Designing a minibinder against a YCII-related domain protein

The binder covers a mostly helical surface of a YCII-related domain-containing protein from Lactobacillales. Small alanines lie in the middle of this patch, with glutamates, lysines and an arginine around them. The binder has 88 residues and meets the patch with three helices. All structures and binding effects described here are computed, and none is measured.

Target sequence: MFLINITIKDDLVPKEEAESRLAGHRAWFTKQFEKGSFLIVGPYKDKGMAGLIIAQADSRAAIESIITQDAYYPDYASYDISEFTANMVANNITAFKGK

Starting binder: SKLSKKEKKEVYKSLGKIIKLLYEVMKLQRKGASDEEIDELWAKVFKEVRKAAKELKKKLPVTEDDVWDVVNDVLIKAYDKFEKEKNQ

Backbone model:
């Protein structure tokens, strides 16, 4: 599984592109969530313009390919990818949607 | 996607519900609606894209991603039009 740490470089986004870039970014992670590639998606509460994605894919290259489809890629976000094993997953994880 | 110009027109004709939903997304985003509300509307958009792709596959060599690419083009063009109108 993969952890993707995203930081948006909002100050670099041209004003005339800001709304379309945000809409495209939301479309991107929603597509991947509905397809089952992204399992958890959410903004950090203690950092502005940053968020976390827990993803599943067959390889790092597959995750990198998905990232290239983000509307902020490559110039307007940074992506930190870590591969991990989900050794423990709580049965009640879905009870925390929106929390 | 390597859709011909004629094929892209056929895809566009089948996007009527999707275009209405994209307009609602733009309205909610501009109003500052919650992330949860906007993301739920995007989930509806994706479901309509799946439905449209299923029907289009009956007559065109299209994938779900091909249809989604056309939808993203429409979205970007819609926002570009809004930016031009704001700057007048």
């Amino acid at each position: 599984m993969f952890l993707i740490n995203i930081t948006i470089k909002d100050d670099l986004v041209p004003k005339e592109e800001a709304e379309s870039r945000l809409a495209g970014h939301r479309a991107w992670f929603t597509k991947q969530f509905e397809k089952g590639s992204f399992l958890i998606v959410g903004p950090y509460k203690d950092k502005g313009m940053a968020g976390l994605i827990i993803a599943q894919a067959d390889s790092r290259a597959a995750i990198e390919s998905i990232i290239t489809q983000d509307a902020y890629y490559p110039d307007y976000a940074s992506y930190d990818i870590s591969e991990f094993t989900a050794n423990m997953v709580a049965n009640n994880i879905t009870a925390f949607k929106g929390k | 996607s390597k859709l011909s110009k004629k094929e892209k027109k056929e895809v566009y004709k089948s996007l009527g519900k999707i275009i209405k939903l994209l307009y609602e997304v733009m309205k909610l985003q501009r109003k500052g609606a919650s992330d949860e509300e906007i993301d739920e509307l995007w989930a509806k958009v994706f479901k309509e894209v799946r439905k449209a792709a299923k029907e289009l596959k009956k007559k065109l060599p299209v994938t779900e991603d091909d249809v989604w690419d056309v939808v993203n083009d429409v979205l970007i063009k819609a926002y570009d039009k809004f930016e031009k109108e704001k700057n007048q």

Each design makes one or two swaps in the running best, initially the starting binder, and is compared with it.

1. What do I38A and D39E do together in binder helix 2? Result: The predicted effect is negative. Ile38 originally rests against target Arg26, and Asp39 against target Phe29. With the first shortened and the second lengthened, the binder has no reliable modelled placement, so neither swap can be singled out. The starting binder stays.

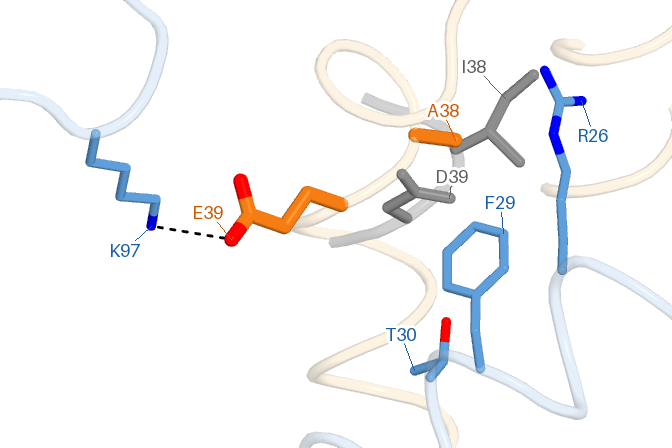
D39E and I38A near target Arg26, Phe29 and Thr30, with old side chains gray, new ones orange and target residues blue. Dashes in these pictures mark polar contacts in a single prediction; some don't hold up in repeat predictions, and the text doesn't count them.

2. How does Q29V in helix 1 fare? Result: It is strongly disfavored by the calculation. Binder Gln29 hydrogen-bonds to the target's Glu19 backbone and Arg26, and lies against its Leu22. Valine is shorter and has no side-chain group for such bonds, which may explain why no dependable complex emerges. Gln29 stays.

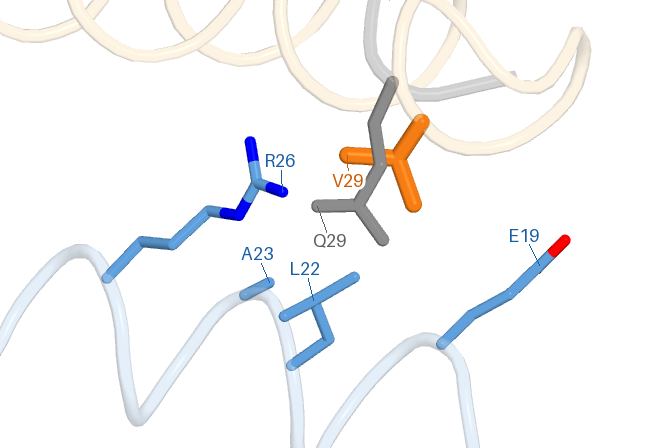
Q29V with target Glu19, Leu22, Ala23 and Arg26.

3. What happens when I38A is paired with A43S in helix 2? Result: The predicted effect is positive. Ala38 still touches target Arg26, as isoleucine does. Ser43 turns a simple contact with target Glu34 into a hydrogen bond, a natural role for a hydroxyl beside a carboxylate. That bond may help, but neither swap is tested alone. Both enter the running best.

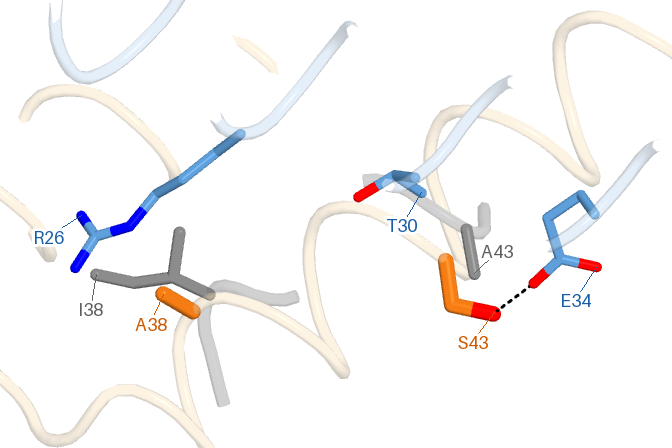
A43S and I38A with target Arg26, Thr30 and Glu34.

4. What comes of W42F in helix 2 with Y79F in helix 3? Result: The calculation favors the pair. Phe42 keeps the tryptophan's contacts with target Ala23, Arg26, Ala27 and Thr30, and Phe79 keeps the tyrosine's with target Glu19, Ser20 and Ala23. Plain hydrocarbon rings may suit this alanine-centred surface, but the unchanged partners do not explain the gain or show which swap supplies it. Both are carried forward.

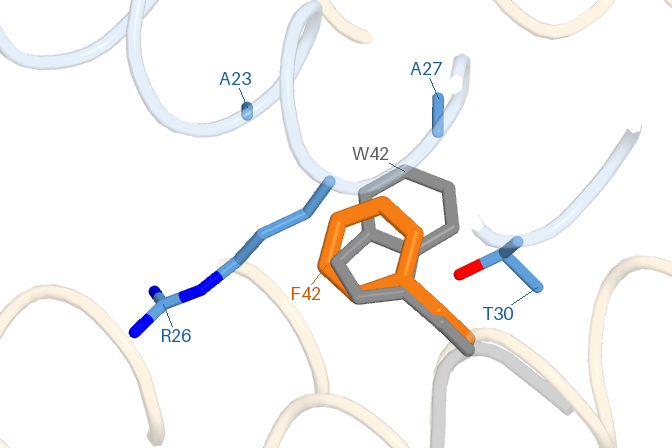
W42F with target Ala23, Arg26, Ala27 and Thr30.

5. What does E40D do in helix 2? Result: The predicted effect is about neutral. Binder Glu40 has no consistent partner on the target, and the shorter aspartate only grazes target Lys97. Exchanging acids this far out on the rim seems to matter little. The running best keeps Glu40.

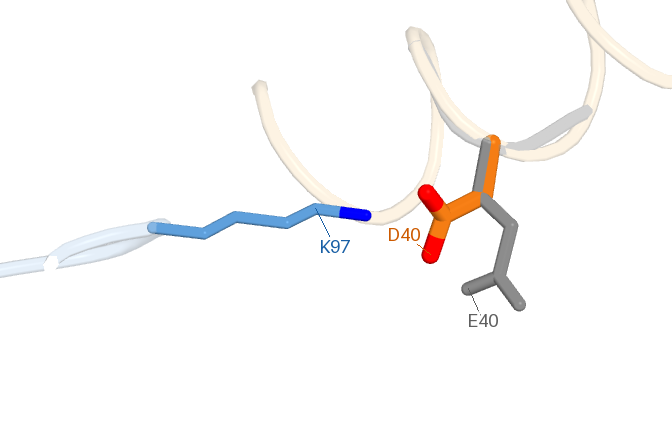
E40D with target Lys97.

6. How does the binder respond to F46A in helix 2? Result: The calculation shows essentially no change. Phe46 lies against target Lys31 and Glu34, while alanine reaches only Glu34. That glutamate also loses its hydrogen bond from binder Ser43 and gains a salt bridge with binder Arg50, so losses and gains may cancel. Phe46 is retained.

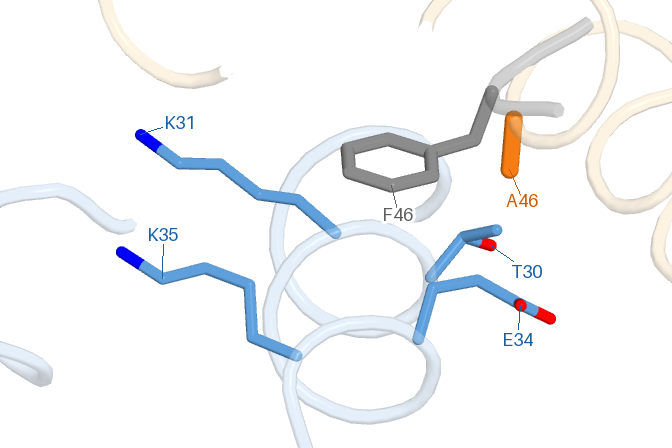
F46A with target Thr30, Lys31, Glu34 and Lys35.

7. What follows from R30Q in helix 1 with F42L in helix 2? Result: The predicted effect is strongly negative. In the running best, Arg30 packs against target Glu19 and forms a salt bridge with it, while Phe42 covers the middle of the patch. The swaps remove a charge and a ring at once, and the binder's position becomes uncertain, leaving their separate roles unclear. Neither is kept.

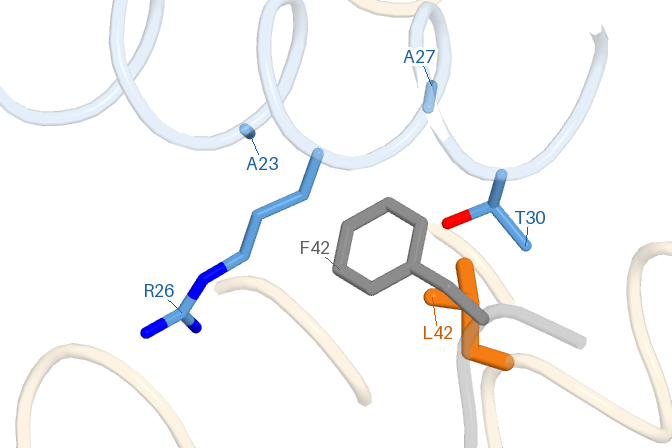
F42L with target Ala23, Arg26, Ala27 and Thr30.

8. What about A38W and F46W, both in helix 2? Result: This pair is disfavored by the calculation. Trp38 still meets target Arg26. Trp46 adds packing on target Ala27 and Thr30, with hydrogen bonds to the Ala27 backbone and to Thr30. However, binder Gln29 loses its contact with target Leu22 and Ala23 and its bond to Arg26. The added bulk may shift the binder, buying local contacts at the expense of helix 1. Both swaps are dropped.

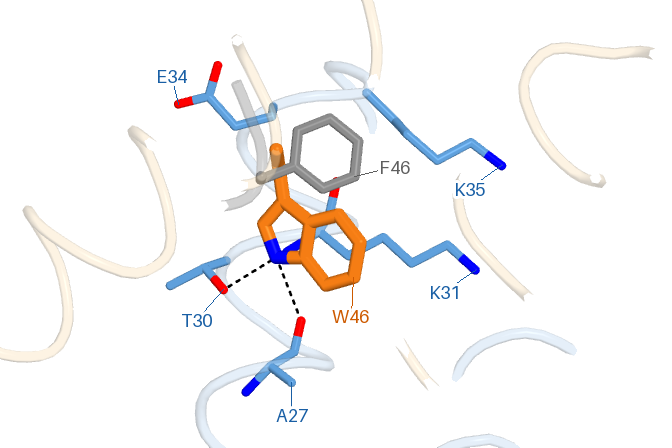
F46W with target Ala27, Thr30, Lys31, Glu34 and Lys35.

9. What does F42L do by itself? Result: Its predicted effect is negative. Leucine keeps contact with target Arg26, Ala27 and Thr30 but misses Ala23. New contacts appear, including binder Met26 against target Glu19, but binder Ala38, Asp39 and Phe79 part from target Arg26, Phe29 and Glu19, respectively. A flat ring probably spans this surface better than a branched chain. Phe42 stays, and the milder loss suggests that R30Q adds to the damage in design 7.

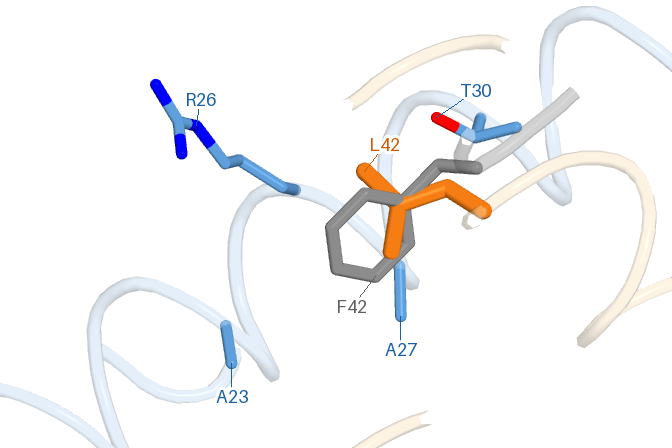
F42L with target Ala23, Arg26, Ala27 and Thr30.

10. How does L75R in helix 3 turn out? Result: The calculation strongly disfavors it. Binder Leu75 sits on target Ala23, a nonpolar match. Arginine would bring a long, charged side chain to a methyl group that cannot offset the charge, a plausible reason why the model finds no trustworthy arrangement. Leu75 remains.

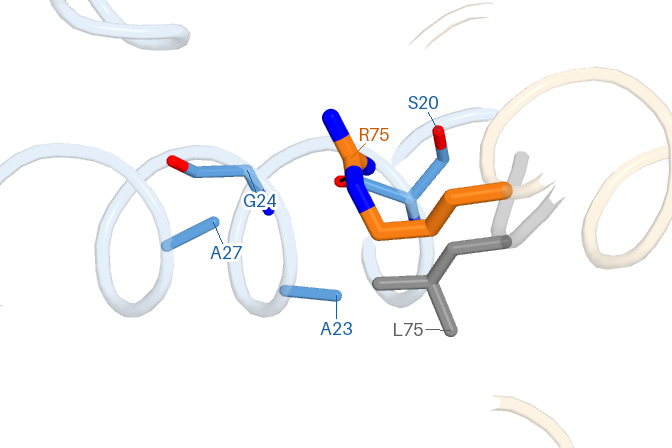
L75R with target Ser20, Ala23, Gly24 and Ala27.

11. What do E64Q and F79A do in helix 3? Result: The predicted effect is large and negative. Binder Glu64 only brushes target Lys35, whereas Phe79 covers target Glu19, Ser20 and Ala23. The variant cannot be placed with confidence. Losing the ring's broad surface seems the likelier cause, although the swaps are not separated. The running best is unchanged.

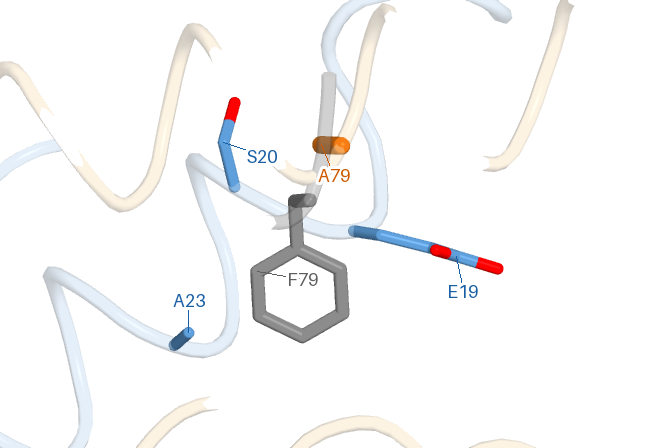
F79A with target Glu19, Ser20 and Ala23.

12. How do A33Y, in a binder loop, and F46Y in helix 2 fare? Result: They are strongly disfavored by the calculation. Where Ala33 hardly reaches target Arg26, Tyr33 packs against it and hydrogen-bonds to it. Tyr46 keeps the phenylalanine's contacts with target Lys31 and Glu34. Meanwhile, binder Gln29 loses its bond to Arg26, and binder Asp39 leaves target Phe29. Tyr33 may compete with Gln29 for the arginine, though Tyr46 could also contribute. Neither is adopted.

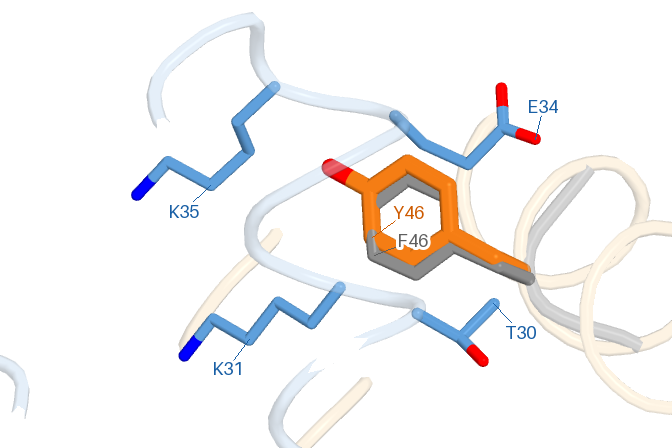
F46Y with target Thr30, Lys31, Glu34 and Lys35.

13. What is the effect of R30Y in helix 1? Result: The predicted effect is positive. Tyrosine gives up the arginine's salt bridge to target Glu19 but still packs against that residue. Binder Gln29 gains a further hydrogen bond to Glu19, and binder Glu83 no longer sits close to its like charge. These changes may outweigh the lost bridge, whose absence alone is thus unlikely to explain design 7. Tyr30 joins the running best.

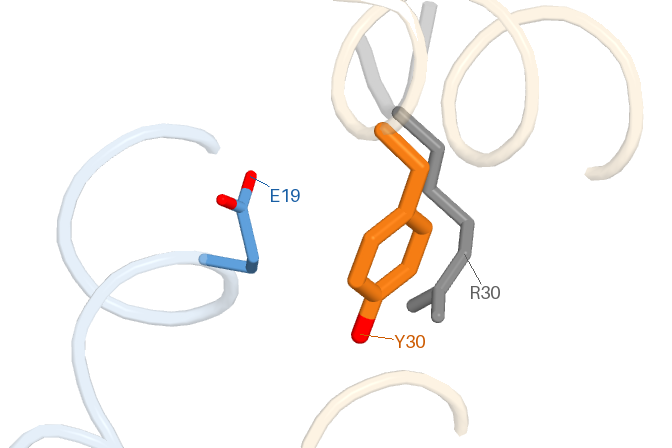
R30Y with target Glu19.

14. What happens with Q29R in helix 1 and D39N in helix 2? Result: A strongly negative effect is predicted. Binder Gln29 now bonds to target Glu19 and Arg26 and touches Leu22 and Ala23, while binder Asp39 rests on target Phe29. The variant has no convincing placement. Arginine might clash in charge with target Arg26, but the removal of Asp39's charge could matter too. Both swaps are discarded.

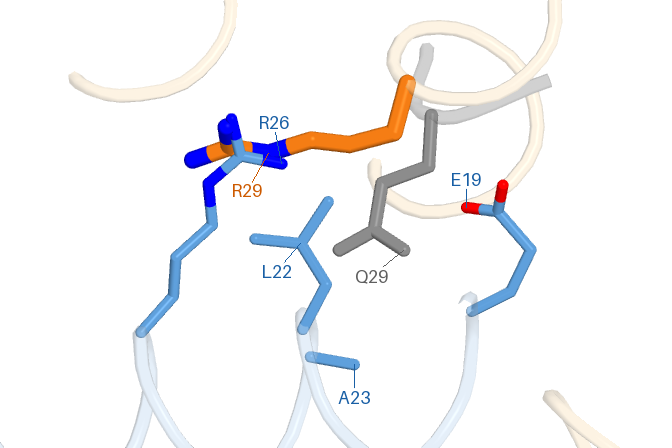
Q29R laid onto the earlier design's pose, with target Glu19, Leu22, Ala23 and Arg26.

15. What comes of Q29N in helix 1 with F46W in helix 2? Result: The calculation strongly disfavors this combination. Asn29, one carbon shorter than glutamine, holds no lasting contact with the target. Trp46 again bonds to target Thr30 and the Ala27 backbone, and binder Asp39 gains a salt bridge with target Arg26. Yet binder Trp68, Leu75 and Phe79 lose target Ala27, Ala23 and Glu19, respectively. As in design 8, Trp46's gains accompany losses at position 29, and either swap could be responsible. The running best stands.

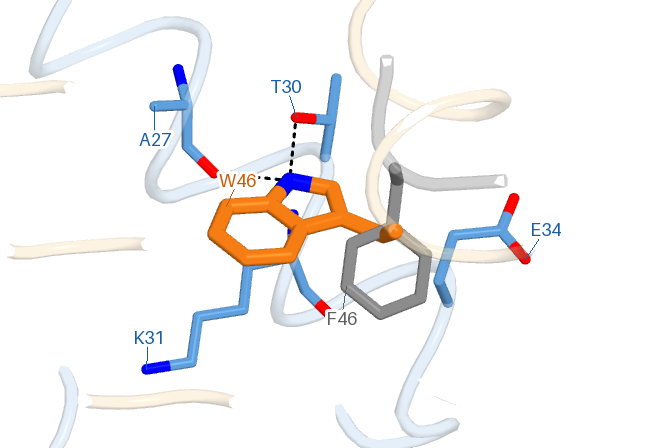
F46W with target Ala27, Thr30, Lys31 and Glu34.

16. What does N72Q do in helix 3? Result: It is favored by the calculation. Asn72 scarcely reaches target Ala27, while the longer glutamine packs against it. Binder Trp68 gains a hydrogen bond to the Ala27 backbone, and target Lys31 gains packing from binder Asp65 and a salt bridge with binder Asp69. The extra reach may help seat the whole helix. Gln72 is carried forward.

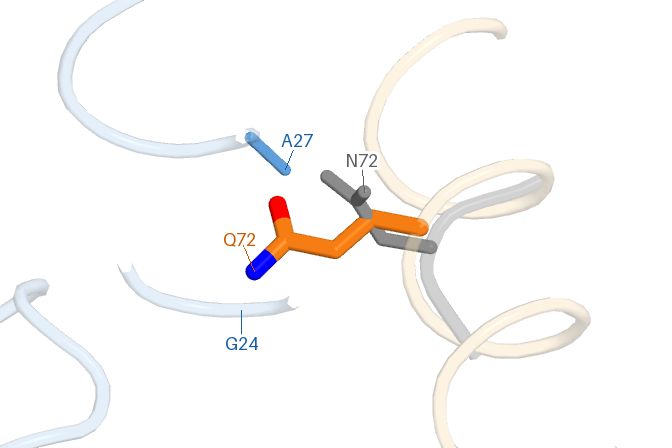
N72Q with target Gly24 and Ala27.

17. How do E36K in helix 2 and D65Y in helix 3 fare? Result: Their predicted effect is strongly negative. Binder Glu36 has no regular target contact, but Asp65 lies against target Lys31 and Lys35 and forms a salt bridge with the latter. No reliable complex is modelled for the variant. Replacing the acid beside these lysines with a bulky ring is the more obvious suspect, though the charge reversal at 36 is not excluded. Neither is kept.

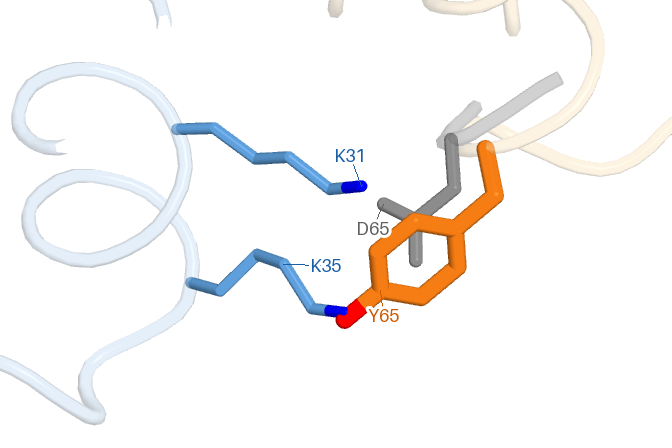
D65Y laid onto the earlier design's pose, with target Lys31 and Lys35.

Design 16 is the best overall, carrying R30Y, I38A, W42F, A43S, N72Q and Y79F. The calculation strongly favors it over the starting binder and models its interface with confidence.

Final binder: SKLSKKEKKEVYKSLGKIIKLLYEVMKLQYKGASDEEADELFSKVFKEVRKAAKELKKKLPVTEDDVWDVVQDVLIKAFDKFEKEKNQ

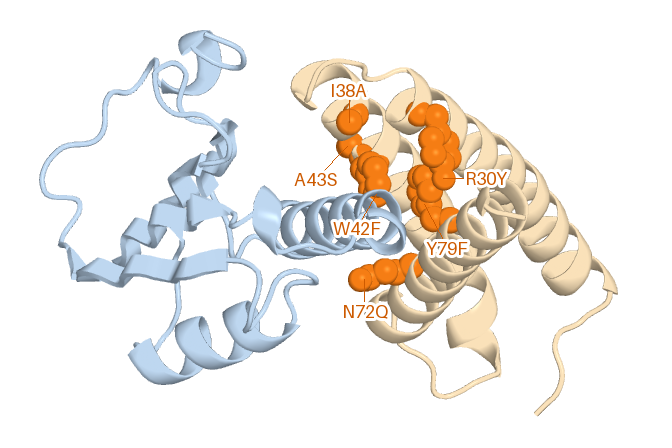
The final complex, with the target pale blue, the binder pale orange and side chains that differ from the start as orange spheres.

For this target, the predictions favor nonpolar cover over its Ala23 and Ala27, supplied by binder Phe42, Trp68, Leu75 and Phe79, with Gln72 long enough to join in. At one end, they favor glutamine at binder position 29, bonding to both target Glu19 and Arg26, with Tyr30 beside it. Around the rim, the favored design pairs binder Asp35 with target Arg26, Asp65 with Lys35, Asp69 with Lys31 and Ser43 with Glu34. Alanine suffices at binder position 38, and positions 40 and 46 tolerate the smaller residues tried.

The predictions argue against valine at binder position 29, leucine at 42 and arginine at 75. With less certainty, because the swaps come in pairs, they also discourage other replacements of Gln29, changes to Asp39 or Asp65, removal of the ring at 79, and bulkier rings at 33, 38 or 46. New contacts offer no predicted advantage in the designs where Gln29 loses its hold on the target.